User: The target is a Fis family transcriptional regulator from Lacimicrobium: MNRNHKKTEASLVKALTLACEEIKSWEVGFSWLTHTVDYPHFPQSLVITCVFETDENVQTMINTSQDIRLRAEITSQLKRAQLLLQNPQQHIALDSEQSCHREHQGNWRKRLEGG

The starting nanobody, numbered sequentially, is: QVQLVESGGGLVQPGGSLRLSCAASGSISSINSMGWYRQAPGKQRELVAHINSDGDTIYADSVKGRFTISRDNAKNTVYLQMNSLKPEDTAVYYCNERRIWRRRRRLLPDIALDSWGQGTQVTVSS

Modelled complex:
């Protein structure tokens, strides 16, 4: 990872840490978030995965439009870090521990790589 | 397929008001919710206001108390009343409609299928 990529990574981690702390305070079954990126293809390759405990937590987020709220919070933190994405909604995914357990036996590395 | 037509943008002095409208047509029975986003040159597109089918609303902090989103279900039209406008509200305002599609195989990511209007310019300048 070159010097510019390291600077971008540091800014991204800071922004996403702040977003994570805010979303945890909503008590909506949110557990953690992570990002994946292939820096030669940044920003298009950036994916932010927000992990909830259960599939029902995710469905409730959608049914109550709190997924809009979550995407807006992450977008706001990226804006403050001057990490500009043309369409931030496409970079943010909701997932669950329950789905990872069912489909990848709890192996998040495999799941985040698309395998 | 949903088509969105925005109107109501223009040039206004600080402290002034504008009302944006967005009419949806086409396959409108699948629309879950509608909203307004804005984008200034060189900046990120950001949420302004959102209203779901039950009438629940979400506002960006920067517009709370000044902007009001509403909808007329009979006309499939969403409105954004913008009061106490400031120079920082200058942007292209885009109407958005949202449909939810859940992929059976993965359940991930939850897919918000969006359609966007062409945008209407709002300029707040003295």
């Amino acid at each position: 990872m070159n010097r510019n990529h390291k600077k971008t990574e540091a800014s991204l981690v800071k922004a996403l840490t702040l977003a994570c702390e805010e979303i945890k305070s909503w008590e909506v079954g949110f557990s953690w978030l992570t990002h994946t990126v292939d820096y030669p293809h940044f920003p298009q390759s950036l994916v932010i995965t927000c992990v909830f405990e259960t599939d029902e937590n995710v469905q409730t987020m959608i049914n109550t439009s709190q997924d809009i709220r979550l995407r807006a919070e992450i977008t706001s933190q990226l804006k403050r870090a001057q990490l500009l994405l043309q369409n931030p909604q496409q970079h943010i995914a909701l997932d669950s521990e329950q789905s990872c357990h069912r489909e990848h036996q709890g192996n998040w590395r495999k799941r985040l790589e698309g395998g | 397929q949903v088509q969105l037509v925005e109107s109501g943008g223009g040039l206004v002095q600080p402290g002034g008001s504008l009302r944006l409208s967005c009419a949806a047509s086409g396959s409108i029975s699948s629309i879950n919710s509608m909203g307004w986003y804005r984008q200034a040159p060189g900046k990120q597109r950001e949420l302004v206001a959102h209203i779901n089918s039950d009438g629940d609303t979400i506002y960006a902090d920067s517009v709370k108390g000044r902007f009001t989103i509403s909808r007329d279900n009979a006309k499939n039209t969403v409105y954004l009343q913008m009061n106490s406008l400031k120079p920082e509200d200058t942007a292209v305002y885009y109407c958005n409609e949202r449909r939810i599609w859940r992929r059976r195989r993965r359940l991930l990511p939850d897919i918000a299928l969006d359609s966007w209007g062409q945008g209407t310019q709002v300029t707040v300048s003295s």

Advisor: All structures and binding effects here are computed estimates, untested by experiment.

User: If we mutate the nanobody's leucine 107 to valine, proline 109 to glycine and leucine 113 to proline, should we expect improvement?

Advisor: No, expect a large decline. Of these CDR3 residues, only Leu107 touches the target, grazing Asp55 and Arg102. The variant has no reliable pose; moving a proline may disturb the loop's shape.

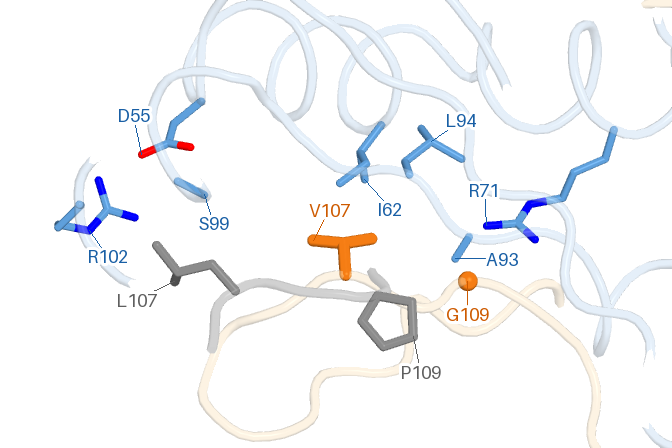
Positions 107 and 109 near target Asp55, Leu94 and Arg102, with old side chains gray, new ones orange and target residues blue. Each close-up shows one of several predicted models, with close polar atoms joined by dashes; the text goes by what most predictions agree on, which may be fewer bonds.

User: Sort aspartate 54 to asparagine, arginine 105 to glycine and leucine 107 to valine: stronger, weaker or unchanged?

Advisor: Much stronger, by prediction, and this becomes the template. The pose shifts, and Val107 packs against target Leu94 and hydrogen-bonds to it backbone to backbone, a pairing that suits an exposed strand. Positions 54, in CDR2, and 105 go from no steady contact to light touches. Nanobody Asn52 gains a hydrogen bond to target Ser65, and nanobody Arg104 engages Glu103 and Arg111. No single mutation can take the credit.

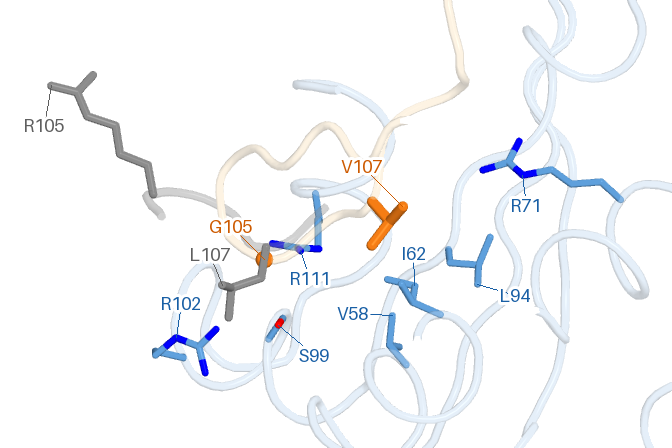
Leucine 107 to valine and arginine 105 to glycine, near target Leu94, Arg102 and Arg111.

User: Does histidine 50 to glycine, arginine 98 to lysine and leucine 113 to glycine outperform the template?

Advisor: No, it is predicted to underperform badly, with no dependable pose. In the template, CDR2's His50 and CDR3's Arg98 both pack against target Ile68, while Leu113 has no steady contact. Thinning that cover may hurt.

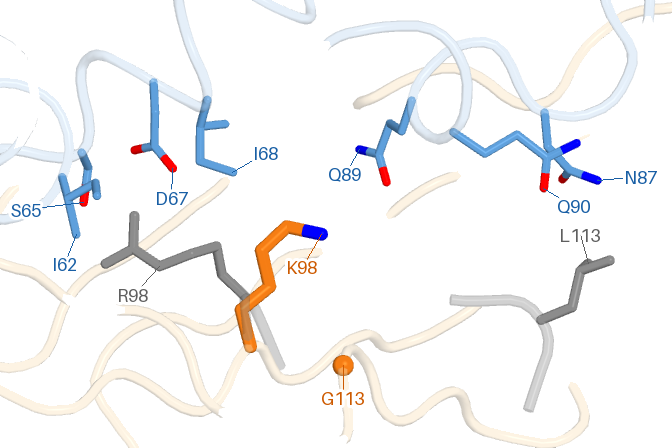
Arginine 98 to lysine and leucine 113 to glycine, with target Asp67, Ile68 and Gln89.

User: Is proline 109 to glycine alone harmful or helpful?

Advisor: Very harmful, in the model. Pro109 lies against target Gln90, His91, Ile92 and Ala93, whereas glycine only brushes Arg71. Framework Tyr37 also loses its hydrogen bond to target Gln89. The ring probably supplies both packing surface and stiffness.

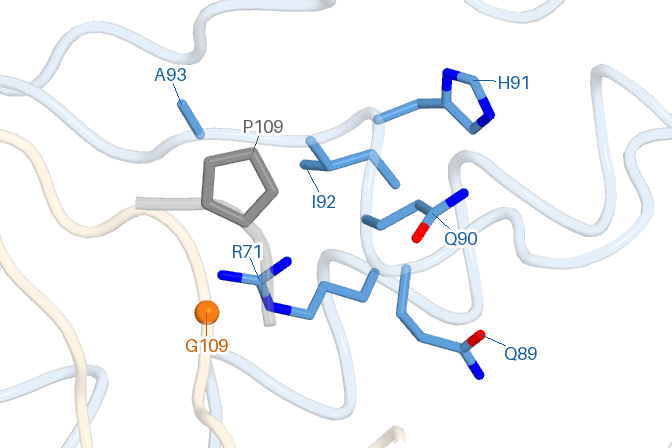
Proline 109 to glycine, beside target Gln90 through Ala93.

User: Should we expect improvement from arginine 98 to lysine alone?

Advisor: No, expect a steep decline. Arg98 forms a salt bridge with target Asp67, hydrogen-bonds to Ile62's backbone and packs against both and Ile68. Lysine keeps the charge but yields no convincing pose, suggesting that arginine's reach and branched hydrogen-bonding group matter.

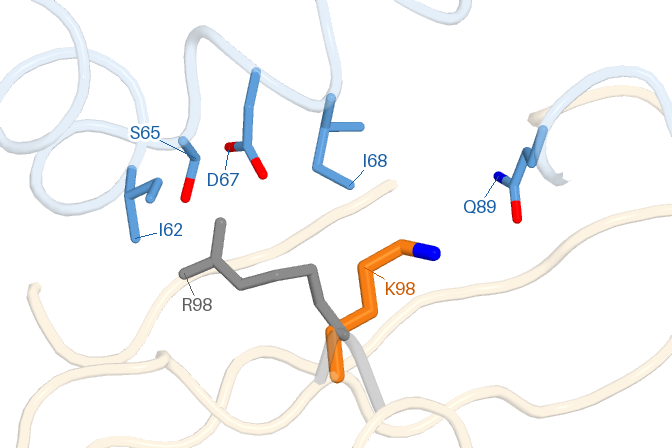
Arginine 98 to lysine, near target Ile62, Asp67 and Ile68.

User: Where would you sort asparagine 54 to serine, isoleucine 58 to glutamine and aspartate 110 to asparagine?

Advisor: Under much weaker predicted binding, with placement uncertain. Nanobody Asn54 and Asp110 only skim the target, but Ile58, in CDR2, rests on target Ser65, Ile68 and Arg69. Polar glutamine may suit that patch poorly, though it isn't tested alone.

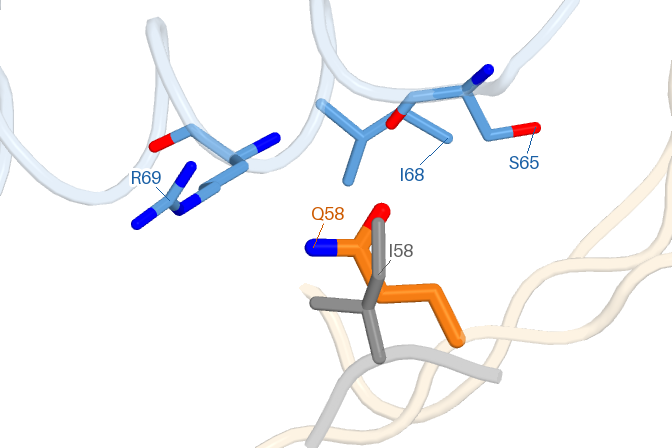
Isoleucine 58 to glutamine, by target Ser65, Ile68 and Arg69.

User: Does isoleucine 100 to threonine, arginine 106 to glycine and leucine 108 to methionine beat the template?

Advisor: No, it is predicted to fall far short, without a credible pose. In the template's CDR3, Ile100 packs against target Ile62, Arg106 hydrogen-bonds to Thr49 and lies against Asp95, and Leu108 makes little contact. Losing hydrophobic bulk at 100 or the side chain at 106 could be responsible.

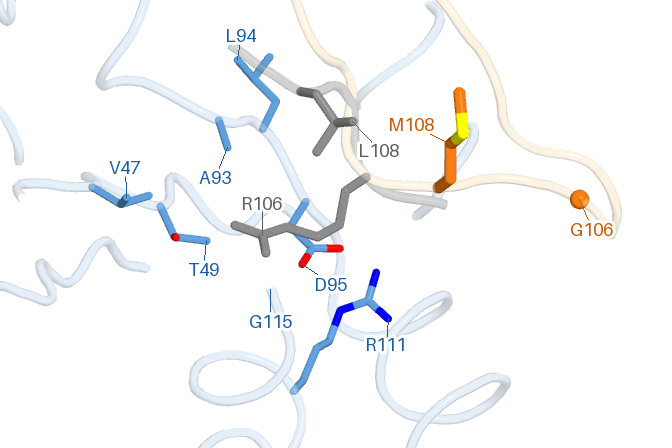
Arginine 106 to glycine and leucine 108 to methionine, near target Thr49, Ala93 and Asp95.

User: Do serine 33 to threonine, asparagine 52 to glutamine and glycine 105 to histidine help or harm?

Advisor: They do substantial predicted harm, leaving the pose unresolved. CDR1's Ser33 grazes target Ser65, and CDR2's Asn52 hydrogen-bonds to it. Gly105 sits near target Ser99, Arg102 and Arg111. Every replacement is larger, so crowding is plausible.

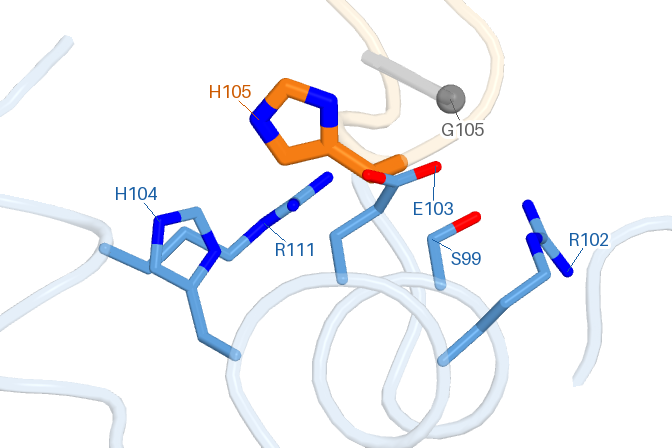
Glycine 105 to histidine, near target Ser99, Arg102 and Arg111.

User: With histidine 50 to glutamine, glycine 105 to glutamate and aspartate 110 to glycine, should we expect improvement?

Advisor: No, expect a large decline, with no trustworthy pose. Replacing His50 removes a ring from target Ile68, and glutamate at 105 may be crowded or repelled by target Glu103. Asp110 has only faint contacts to lose.

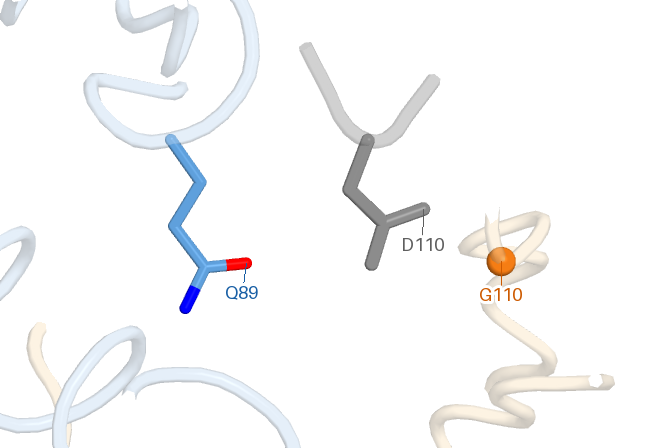
Aspartate 110 to glycine, near target Gln89.

User: Stronger, weaker or unchanged: serine 33 to asparagine, asparagine 52 to leucine and aspartate 110 to asparagine?

Advisor: Far weaker, as modeled, with no settled pose. Leucine's side chain cannot reproduce Asn52's hydrogen bond to target Ser65, though the mutations at the lightly touching positions 33 and 110 may contribute.

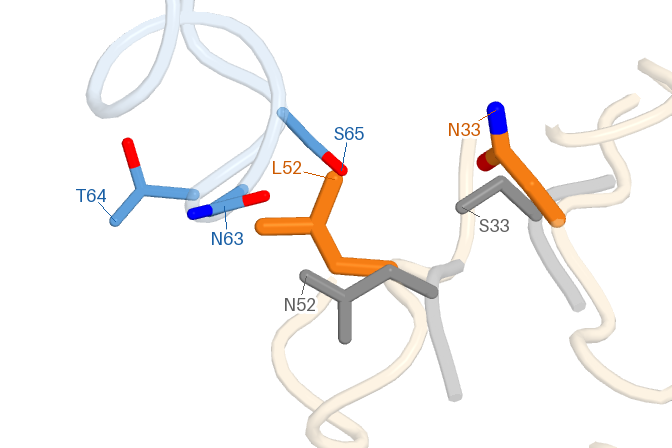
Asparagine 52 to leucine and serine 33 to asparagine, beside target Asn63, Thr64 and Ser65.

User: Does arginine 104 to glycine outperform the template?

Advisor: Yes, it is predicted to, and it becomes the new template. Arg104's packing on target Glu103 and backbone hydrogen bond to Arg111 give way to a slight touch on Glu103. However, nanobody Gly105 now hydrogen-bonds through its backbone to Glu103, and nanobody Arg103 bonds to target Gly114's backbone. Added flexibility may let these CDR3 neighbors settle better.

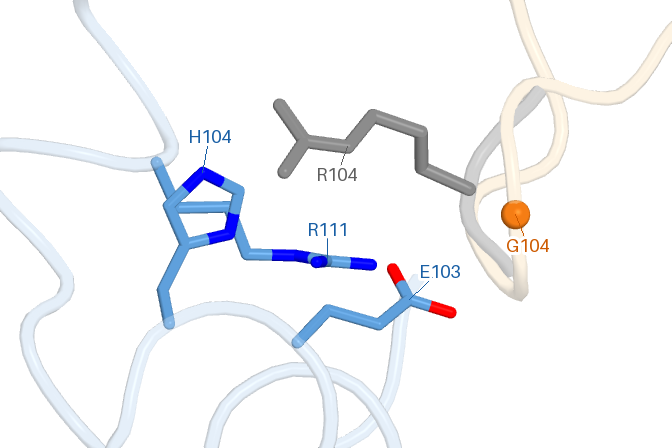
Arginine 104 to glycine, near target Glu103, His104 and Arg111.

User: Are arginine 98 to asparagine, glycine 105 to asparagine and proline 109 to glycine helpful or harmful?

Advisor: Severely harmful, by prediction. Asn98 still touches target Ile68 but loses the bonds to Asp67 and Ile62, and Gly109 gives up proline's packing. Framework Glu46 loses its salt bridge to target Lys79, and framework Leu47 leaves Ile68 and Ala72. Asn105 bonds to and packs against target Glu103, and nanobody Val107 and Leu108 gain packing, apparently too little to compensate.

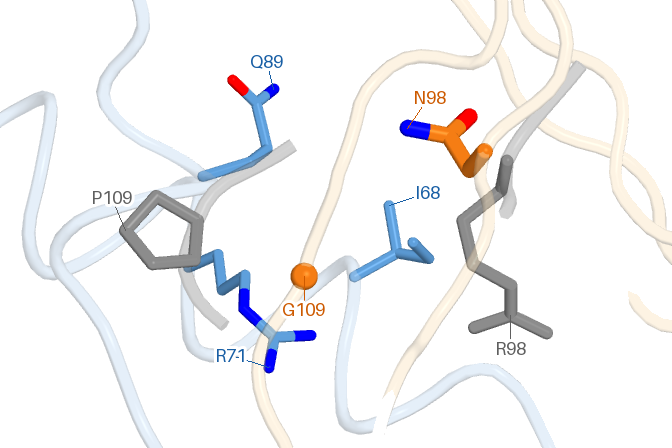
Proline 109 to glycine and arginine 98 to asparagine, with target Ile68, Arg71 and Gln89.

User: If we introduce aspartate 110 to threonine, should we expect improvement?

Advisor: No, expect no meaningful change, so the template stays. Asp110 only brushes target Arg71, Gln89 and Gln90, and threonine makes no steady contact. The charge seems dispensable.

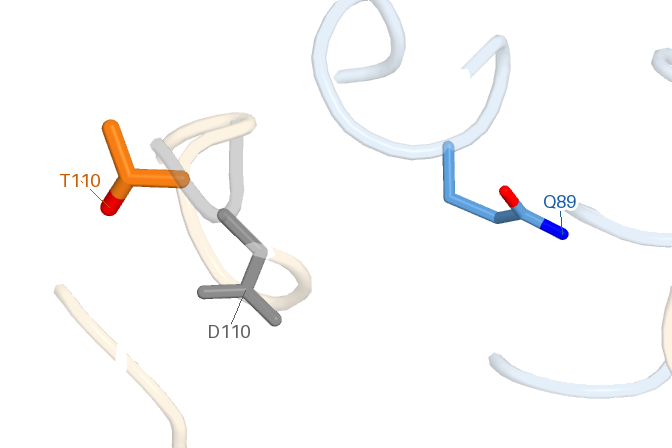
Aspartate 110 to threonine, near target Gln89.

User: How would you sort arginine 102 to asparagine, glycine 104 to alanine and glycine 105 to lysine?

Advisor: As a much weaker predicted binder, with no clear pose. Nanobody Arg102 hydrogen-bonds to target Gln59, which shorter asparagine may not reach. Replacing both glycines could also restrict the backbone beside target Glu103.

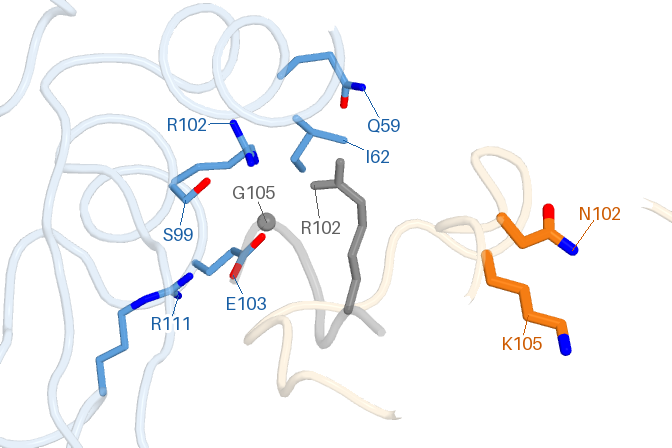
Glycine 105 to lysine and arginine 102 to asparagine, near target Gln59, Glu103 and Arg111.

User: Does asparagine 52 to arginine, glycine 104 to lysine and glycine 105 to threonine outperform the template?

Advisor: No, it is expected to do far worse, and cannot be placed reliably. Bulky arginine may disrupt Asn52's bond to target Ser65, and losing the glycines may cost the backbone bond to target Glu103. Their effects can't be separated.

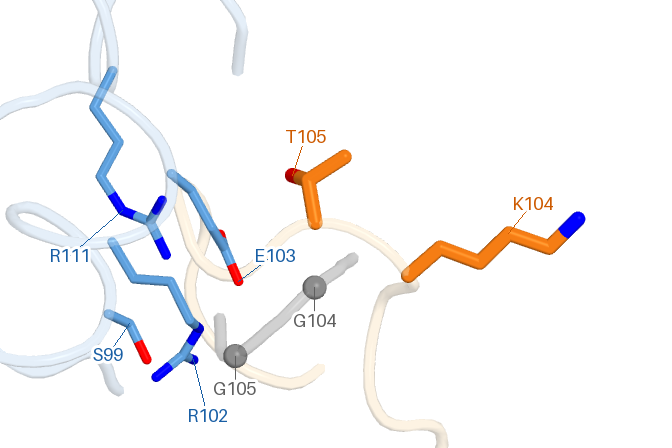
Glycine 105 to threonine and glycine 104 to lysine, near target Arg102, Glu103 and Arg111.

User: Which design is best, and what does this target want?

Advisor: The best, predicted to bind far better than the start, carries aspartate 54 to asparagine, arginine 104 to glycine, arginine 105 to glycine and leucine 107 to valine: QVQLVESGGGLVQPGGSLRLSCAASGSISSINSMGWYRQAPGKQRELVAHINSNGDTIYADSVKGRFTISRDNAKNTVYLQMNSLKPEDTAVYYCNERRIWRRGGRVLPDIALDSWGQGTQVTVSS

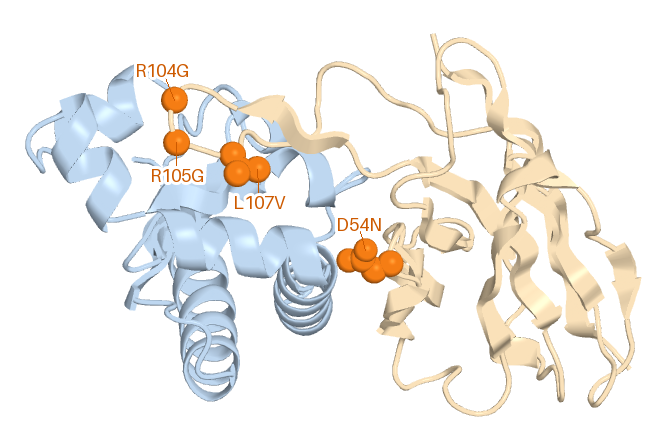
The final complex, with the target pale blue, the nanobody pale orange and mutated side chains as orange spheres.

The predictions favor covering target Ile62 and Ile68 with nanobody Leu47, His50, Ile58 and Ile100, alongside Arg98 pairing with target Asp67. Along the target's Gln90 to Asp95 stretch, they favor rigid proline at 109, valine at 107 with its backbone paired to Leu94, and arginine at 106 forming a salt bridge with Asp95. Nanobody Tyr37, Glu46, Asn52, Arg102 and Arg103 add polar links, while flexible glycines at 104 and 105 appear to suit the approach to target Glu103.

Single mutations argue against lysine at 98 and glycine at 109, and show that 110 tolerates threonine. Combined mutations suggest, less firmly, avoiding bulk at 52 and 105 and any thinning of the hydrophobic cover.